Scientist: A glutamate on one of the target's loops sits ringed by antibody side chains. The target is a putative PIN-family toxin from a Bacillota toxin-antitoxin system, and the binder is an antibody Fv, numbered sequentially along each chain.

The target sequence: MRIMIDTNVLISAILFPGSSPTITLQKVIEKHNLVLCSHIIDEVHIVFERKFPEKIKNLERFLSKLSYELVYTPLDIEMNKYPQIRDNGDLPILVSAILADVDIIITGDKDFQSIEIEKPIVLTPREFLNIY

The starting design: VH: EVQLVESGGGLVQPGGSLRLSCAASGFDFGISFIHWVRQAPGKGLEWVARILVVNSKKNYADSVKGRFTISADTSKNTAYLQMNSLRAEDTAVYYCARRLEPDYTSAFAYWGQGTLVTVSS VL: DIQMTQSPSSLSASVGDRVTITCRASQDISSYLAWYQQKPGKAPKLLIYSASTLQSGVPSRFSGSGSGTDFTLTISSLQPEDFATYYCQQLWSGRITFGQGTKVEIK

This is the structural model for those sequences.
């Protein structure tokens, strides 16, 4: 399966070894295909530059060794062509996942969890780990 | 090939209960949405409920909310519709349905044969 | 919920006629609409999805058009096997709704 992991899950996987996000990322890399959109990569860099500037080199090393497919997030998104979500900041990730035809988005975000579409399906890290 | 087979329909008195089954094959049941759609005699189609099997995320039509419960058993590749507090207006043929692949919406390409539920005194 | 208003409720037509059926959504649903055909005693059959995409195995005399709130199903030359009831369905919301149906009868 082709699986996208949202920004916060990816950051948590980098920062907190042994956490549920870390175990989730490992399973995706080992048994599936990780997909990341350019919007997620940009957000991860912004968070590390603002909150963890001392870990920027660790981030770059991690990303350079991470096995993933990069997909491009469109610059201009026609919001009325896609399901509405409460936080429009999540729309670029949703649109990237739809256009890239991913099977699953892994996120803990409740706004994502409330979207009523049939593909991609939206799971928490814990829900994903129960599938194997 | 995708197959859906409904069972469990029959005659029941108002206020009674009935459980419908939808046996599924030919697709990955665990990560699928399964829908129930009903049709009263001589009337149109009415969506009833759906479930995402893996996490039991469920949605119901307002007309059945609080009375019907959708569920699934992954070990049997079967979805269920538990219907409680049945009313005469619940009389219908009940279909289970699945979306078209690779469509990203709920366009139903796959339907079972239907099972008739009659609620009558 | 998104209300789907279908018209006409019934029509009579002859073999060879061009038939149009309309479906109106209570809000903008983009191109997220499907059309179904149903014959008595049978489950519905998917004809068109995404407003205009023909399902595999459906004859080319069927076509769909529209976006936003107004949609049309067209049968360019009605055949004897096309006498049936037709339903639209919105694909926008997980709280799925159908039109009330249009019965196409032989004149």
């Amino acid at each position: 399966m082709r699986i996208m992991i949202d920004t916060n899950v990816l950051i948590s996987a980098i920062l907190f070894p042994g956490s549920s996000p870390t175990i989730t990322l490992q399973k995706v890399i080992e048994k599936h295909n990780l997909v990341l959109c350019s919007h997620i990569i940009d957000e991860v860099h912004i968070v590390f530059e603002r909150k963890f500037p001392e870990k920027i080199k660790n981030l770059e090393r991690f990303l350079s060794k991470l096995s993933y497919e990069l997909v491009y997030t469109p610059l201009d998104i026609e919001m009325n062509k896609y399901p509405q979500i409460r936080d429009n900041g999540d729309l670029p990730i949703l649109v990237s996942a739809i256009l890239a035809d991913v099977d699953i988005i892994i996120t803990g975000d409740k706004d994502f969890q409330s979207i009523e579409i049939e593909k991609p399906i939206v799971l928490t890290p814990r829900e994903f780990l129960n599938i194997y | 090939e995708v197959q859906l087979v409904e069972s469990g329909g029959g005659l029941v008195q108002p206020g009674g209960s009935l459980r419908l089954s939808c046996a599924a094959s030919g697709f990955d049941f665990g990560i699928s949405f399964i829908h129930w759609v009903r049709q009263a005699p001589g009337k149109g189609l009415e969506w009833v409920a759906r479930i995402l099997v893996v996490n039991s995320k469920k949605n119901y039509a307002d007309s059945v909310k609080g009375r019907f419960t959708i569920s699934a058993d992954t070990s049997k590749n079967t979805a269920y519709l538990q219907m409680n507090s049945l009313r005469a207006e619940d009389t219908a043929v009940y279909y289970c349905a699945r979306r078209l692949e690779p469509d990203y919406t709920s366009a139903f390409a796959y339907w079972g044969q239907g099972t008739l539920v009659t609620v009558s005194s | 919920d998104i209300q789907m208003t279908q018209s006409p409720s019934s029509l009579s037509a002859s073999v060879g006629d061009r038939v149009t059926i309309t479906c109106r959504a209570s809000q903008d649903i983009s191109s997220y609409l499907a059309w179904y055909q149903q014959k008595p005693g049978k489950a519905p059959k998917l004809l068109i999805y995404s407003a205009s995409t023909l399902q595999s195995g459906v004859p080319s005399r069927f076509s769909g058009s529209g976006s936003g709130t107004d949609f049309t199903l067209t049968i360019s030359s009605l055949q004897p096997e096309d006498f049936a009831t037709y339903y639209c369905q919105q694909l926008w919301s997980g709280r799925i709704t159908f039109g009330q149906g249009t019965k196409v009868e032989i004149k």

Colleague: That is target Glu118. All structures and binding effects here are computed and would need testing by experiment. Initially, heavy Arg50 and Arg99 form salt bridges with Glu118, heavy His35 and Ser106 hydrogen-bond to it, and heavy Phe33 lies against it. Elsewhere, heavy Val54 meets target Leu123 and Ile131, while the light chain reaches the target around Lys81 and Pro83.

Scientist: What does heavy I31F do in CDR-H1?

Colleague: It is predicted to impair binding. Heavy Ile31 rests against target Ile121, and with phenylalanine the complex has no reliable placement. The larger ring may not fit this version of the interface.

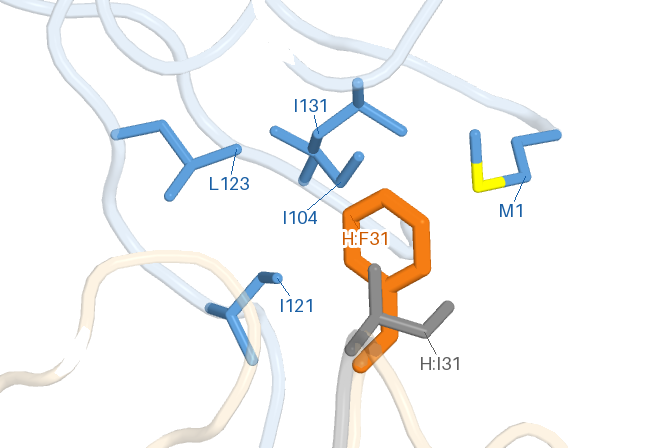
Heavy I31F laid onto the earlier pose near target Ile121, with the old side chain gray, the new one orange and target residues blue. Only one of the repeated predictions is pictured each time, with dashes for its possible hydrogen bonds; the discussion ignores those that don't recur across predictions.

Scientist: And light D28Y, in CDR-L1?

Colleague: Predicted affinity is lower. Light Asp28 has no lasting contact with the target, and the tyrosine variant cannot be positioned with confidence, so the contacts leave this unexplained.

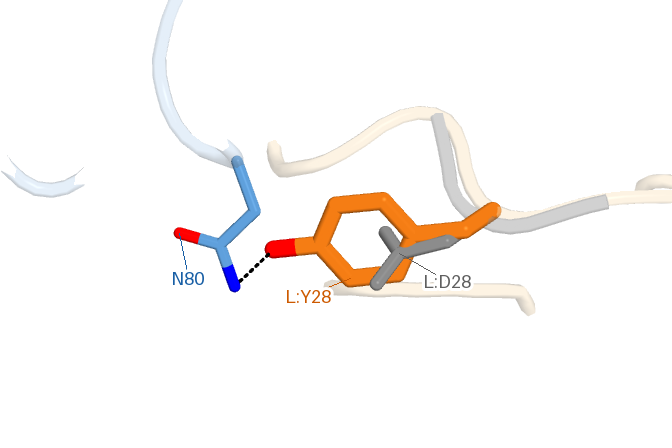
Light D28Y with target Asn80.

Scientist: What about heavy S106T in CDR-H3?

Colleague: That is predicted to improve binding, and it becomes the working design. The serine hydrogen-bonds to target Glu118, whereas the threonine presses against it. Its added methyl group probably fills space beside the glutamate while leaving a hydroxyl available.

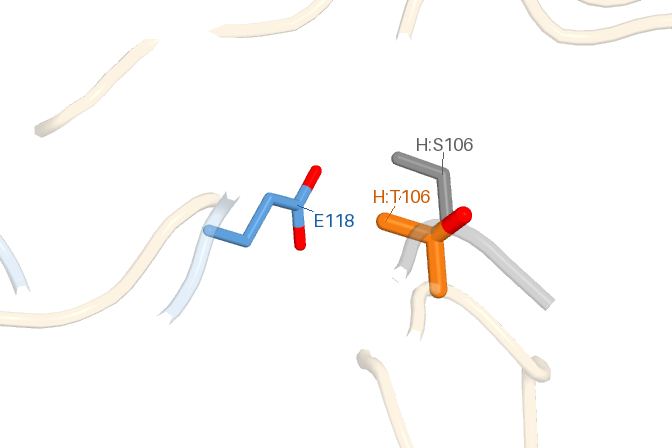
Heavy S106T with target Glu118.

Scientist: How does heavy R50K, in CDR-H2, compare?

Colleague: It comes out behind in the prediction. Heavy Arg50 now only grazes target Glu116 and Glu118, yet lysine leaves the binding mode uncertain. Keeping the positive charge seems insufficient in this setting.

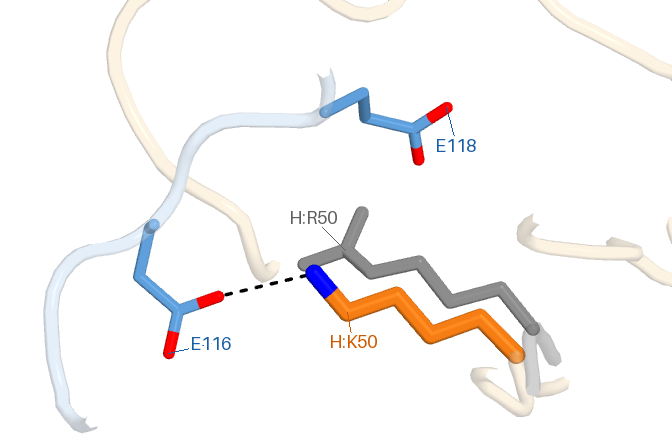
Heavy R50K with target Glu116 and Glu118.

Scientist: Suppose that loop takes heavy R50I/N55Y?

Colleague: This is expected to be a much weaker binder. It removes a positive charge near the target's glutamates and puts a bulky ring where heavy Asn55 meets target Glu127. No dependable pose emerges, and either mutation could be responsible.

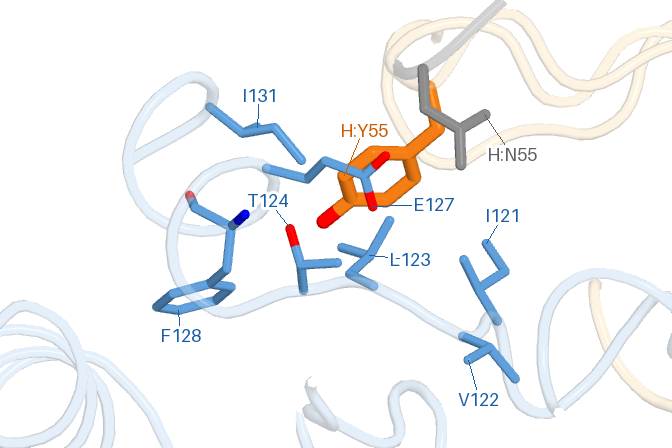
Heavy N55Y laid onto the earlier pose near target Leu123, Glu127 and Ile131.

Scientist: What happens with heavy P102K/T105V in CDR-H3?

Colleague: The pair is predicted to stabilize the complex, and both carry forward. Heavy Lys102, like the proline, just brushes target Asp101 and Lys119, and neither residue at heavy 105 makes a steady contact. However, target Glu116 gains a salt bridge from heavy Arg50 and a hydrogen bond from heavy Asn59, while heavy His35 loses its packing against target Glu118. The benefit may be indirect, through loop shape.

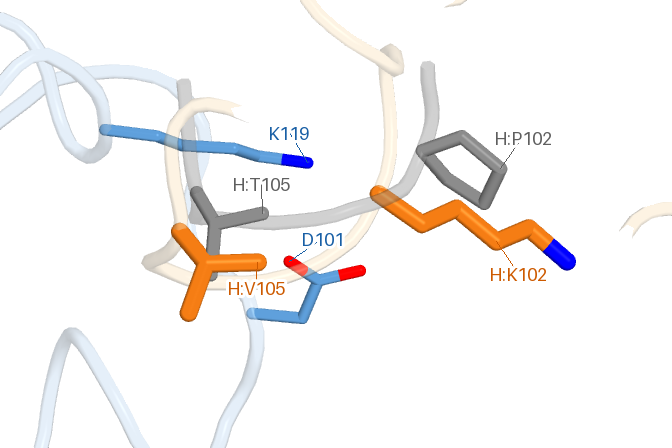
Heavy P102K/T105V with target Asp101 and Lys119.

Scientist: And heavy R50V together with light Y32F, in CDR-L1?

Colleague: Predicted affinity is far lower, and the pose is unresolved. Valine cannot reproduce heavy Arg50's salt bridges to target Glu116 and Glu118. Phenylalanine lacks the hydroxyl of light Tyr32, which hydrogen-bonds to the target's Lys81 backbone. This trial alone cannot separate those losses.

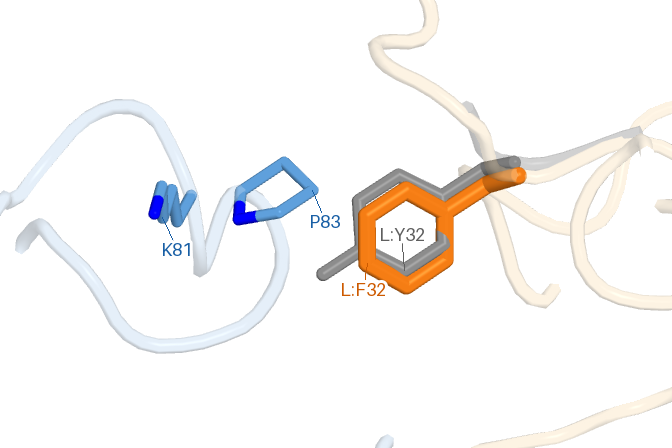
Light Y32F laid onto the earlier pose near target Lys81 and Pro83.

Scientist: What does heavy V54N do in CDR-H2?

Colleague: It is predicted to impair binding severely. The valine sits against target Ile131, while the asparagine variant has no trustworthy pose. A polar amide likely pays to shed water there without finding a hydrogen-bond partner.

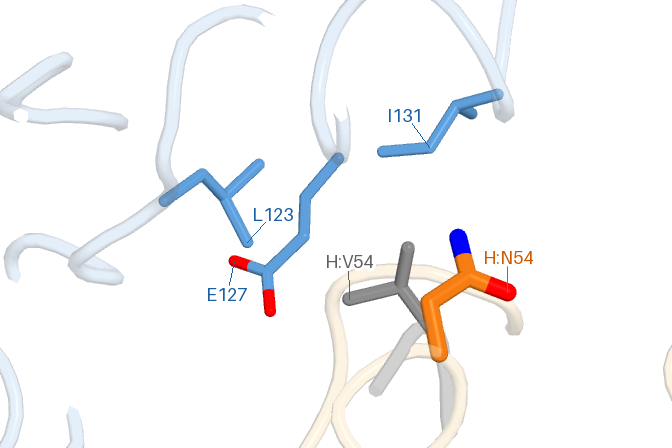
Heavy V54N laid onto the earlier pose near target Leu123, Glu127 and Ile131.

Scientist: How about heavy F33W/Y104M, spanning CDR-H1 and CDR-H3?

Colleague: This is expected to be a stronger binder, and it becomes the working design. Heavy Trp33 keeps phenylalanine's contact with target Glu118 and adds a hydrogen bond to its backbone, something an indole NH allows. Heavy Met104 retains the tyrosine's contact with target Ile98 but not Ile117. Heavy Arg50 now lies along target Glu118 and bonds to the Glu116 backbone, heavy Val54 reaches target Leu123, and heavy Asn59 lets go of target Glu116. Neither mutation can be credited alone.

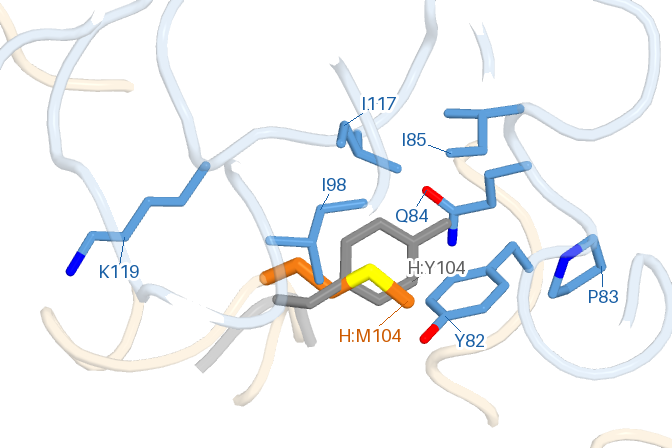
Heavy Y104M with target Pro83, Ile98 and Ile117.

Scientist: What follows from heavy W33H?

Colleague: It falls far behind in the prediction. Histidine still touches target Glu118 but loses the backbone hydrogen bond, and heavy Arg50 loses its new packing and backbone bond too. The smaller ring may neither reach as far nor support the arginine.

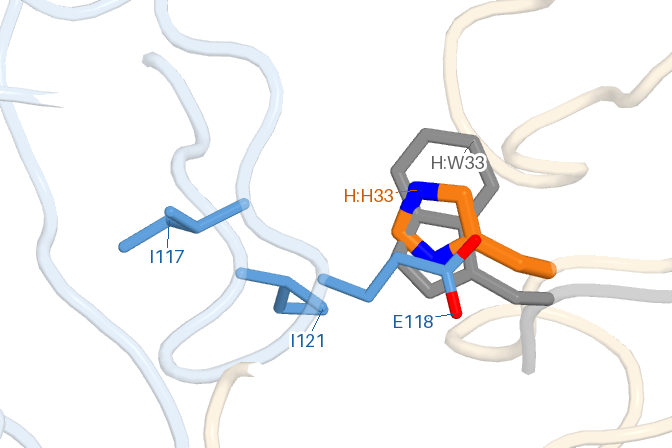
Heavy W33H with target Ile117, Glu118 and Ile121.

Scientist: And heavy W33R?

Colleague: That is predicted to destabilize the complex greatly. Tryptophan's fit against target Glu118 gives way to an uncertain pose. Although arginine complements the charge, this position appears to prefer a broad aromatic surface.

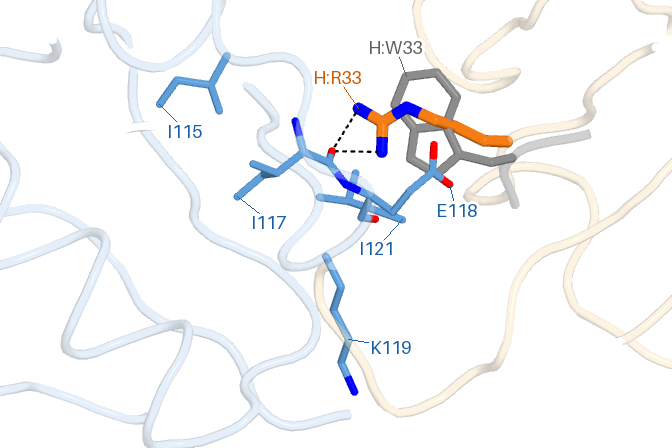
Heavy W33R with target Ile117, Glu118 and Lys119.

Scientist: What does light Y32F do by itself?

Colleague: Predicted affinity is essentially unchanged, so the working design keeps tyrosine. The hydrogen bond to the target's Lys81 backbone disappears, but the ring lies against Lys81 and Pro83, and heavy Met104 picks up target Tyr82. The hydroxyl looks dispensable. That points toward heavy R50V in the earlier pair, although the background has since changed.

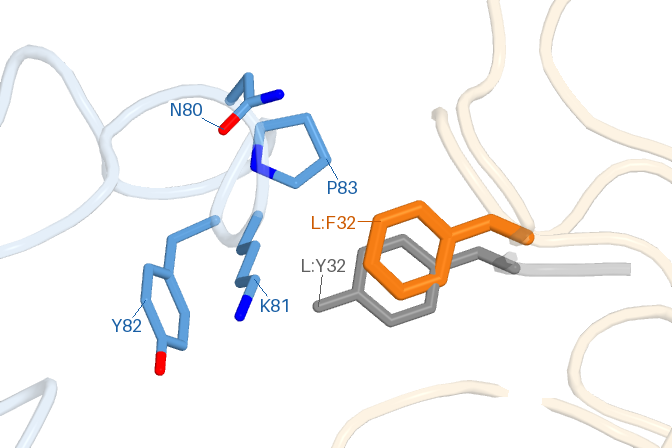
Light Y32F with target Lys81, Tyr82 and Pro83.

Scientist: How does heavy V54S fare?

Colleague: The prediction is for a weaker binder. Valine touches target Leu123 and Ile131, but serine reaches only Ile131. Together with the asparagine result, this suggests that the patch prefers a nonpolar partner.

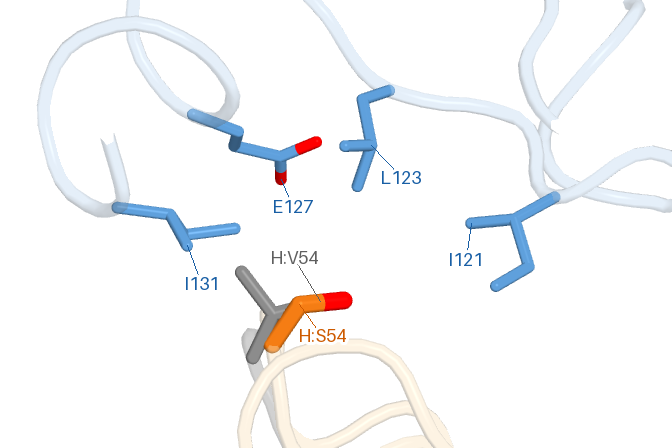
Heavy V54S with target Leu123 and Ile131.

Scientist: What about heavy R50K on the current working design?

Colleague: It comes out about level in the prediction, and arginine stays. Lysine preserves the salt bridge to target Glu118, though not the packing against it or the bond to the Glu116 backbone. Given the earlier setback, tolerance of lysine seems to depend on its surroundings, perhaps including heavy Trp33.

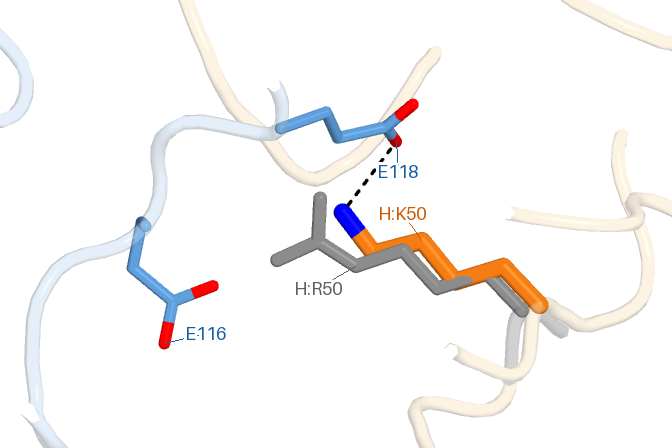
Heavy R50K with target Glu116 and Glu118.

Scientist: And heavy I31K/M104Y?

Colleague: The pair is predicted to impair binding. Heavy Ile31 by now contacts target Met1, Ile131 and Tyr132, whereas lysine meets only Ile121. Heavy Tyr104 extends beyond target Ile98 to Tyr82, Pro83 and Ile117, but the pose shifts. Heavy Trp33 trades its packing and original bond at target Glu118 for different contacts along Glu116 to Glu118, and heavy Asp28 loses its hydrogen bond to target Tyr132. A charge may suit the hydrophobic patch poorly, though either mutation could cause the shift.

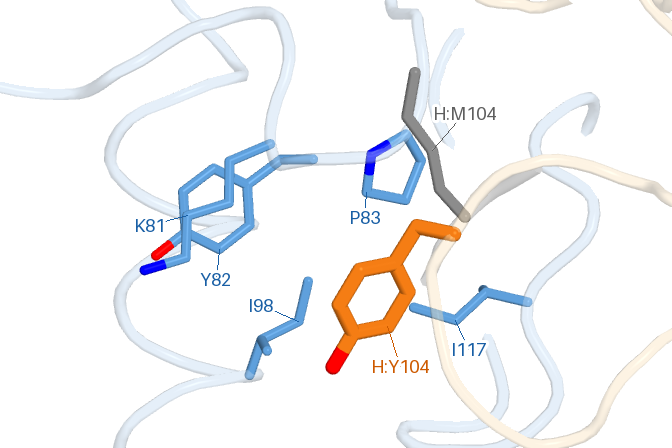
Heavy M104Y with target Tyr82, Pro83, Ile98 and Ile117, the old binder laid onto the new pose.

Scientist: What about heavy I31F with light L91A, in CDR-L3?

Colleague: Predicted affinity is higher, and both enter the working design. Heavy Phe31 keeps isoleucine's contacts and adds target Ile104, Leu123 and Phe128. Light Ala91 loses the backbone hydrogen bond that leucine makes to target Gln84. Hydrogen bonds from heavy Asp28 to target Tyr132 and from heavy Lys57 to the target's Gln113 backbone also go. Filling the hydrophobic patch plausibly outweighs these losses, but heavy I31F alone is unfavorable in the starting design, so it may need light Ala91 or the intervening mutations.

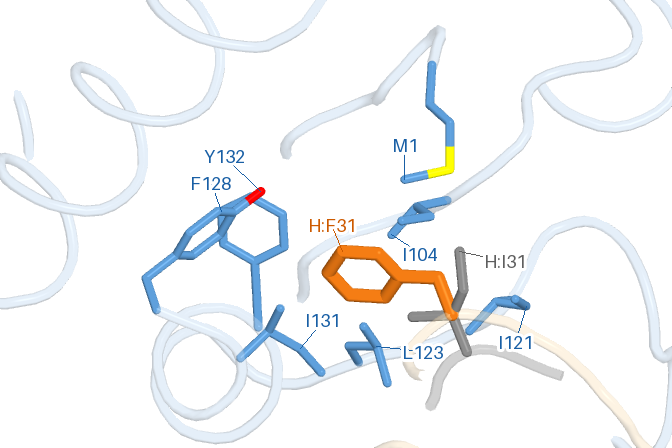
Heavy I31F with target Met1, Ile104, Leu123, Phe128, Ile131 and Tyr132.

Scientist: How does heavy F31L/R50I compare?

Colleague: It is expected to be a far weaker binder, with no convincing pose. Leucine offers the hydrophobic patch less surface than phenylalanine, and isoleucine cannot form heavy Arg50's salt bridge to target Glu118 or its bond to the Glu116 backbone. Their separate costs are unknown.

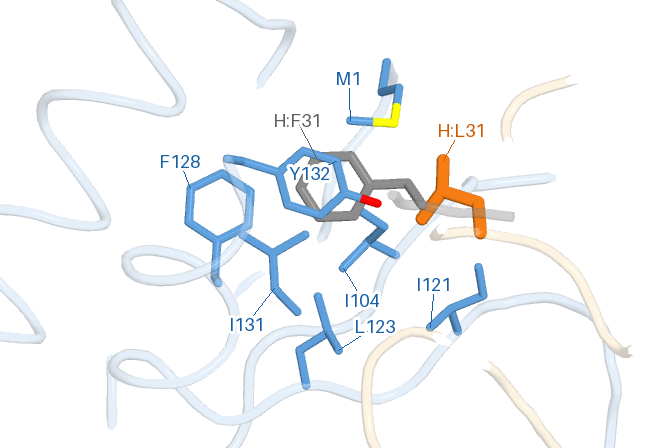
Heavy F31L with target Met1, Ile104, Leu123, Phe128, Ile131 and Tyr132.

Scientist: Which design is best overall?

Colleague: The one carrying heavy I31F/F33W/P102K/Y104M/T105V/S106T and light L91A. It comes out far ahead of the start in the prediction, with a confidently modelled interface.

Its sequence: VH: EVQLVESGGGLVQPGGSLRLSCAASGFDFGFSWIHWVRQAPGKGLEWVARILVVNSKKNYADSVKGRFTISADTSKNTAYLQMNSLRAEDTAVYYCARRLEKDMVTAFAYWGQGTLVTVSS VL: DIQMTQSPSSLSASVGDRVTITCRASQDISSYLAWYQQKPGKAPKLLIYSASTLQSGVPSRFSGSGSGTDFTLTISSLQPEDFATYYCQQAWSGRITFGQGTKVEIK

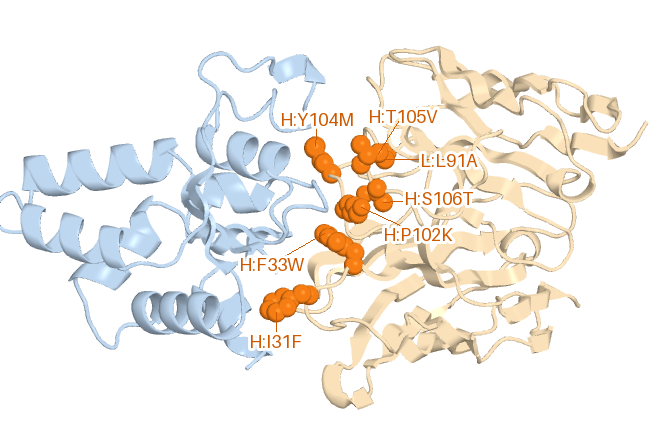
The whole final complex, with the target pale blue, the binder pale orange and side chains that differ from the start as orange spheres.

Scientist: So what does this target want from a binder?

Colleague: The predictions favor enclosing target Glu118 with positive charges at heavy 50 and 99, hydrogen bonds from heavy His35 and Thr106, and a tryptophan at heavy 33 that also bonds to its backbone. Arginine is the more dependable choice at heavy 50, with lysine matching it only in the later setting.

They also favor nonpolar cover for the target patch around Leu123, Phe128 and Ile131, from heavy Val54 and, where the surrounding design accommodates it, heavy Phe31. Heavy Met104 contacts target Pro83, Ile98 and Ile117, while light Trp92 and an aromatic ring at light 32, with or without a hydroxyl, cover target Lys81 and Pro83.

The predictions argue against histidine or arginine at heavy 33, polar residues at heavy 54 and tyrosine at light 28. Lysine at heavy 31 and aliphatic residues at heavy 50 also look best avoided, though both appear only alongside other mutations.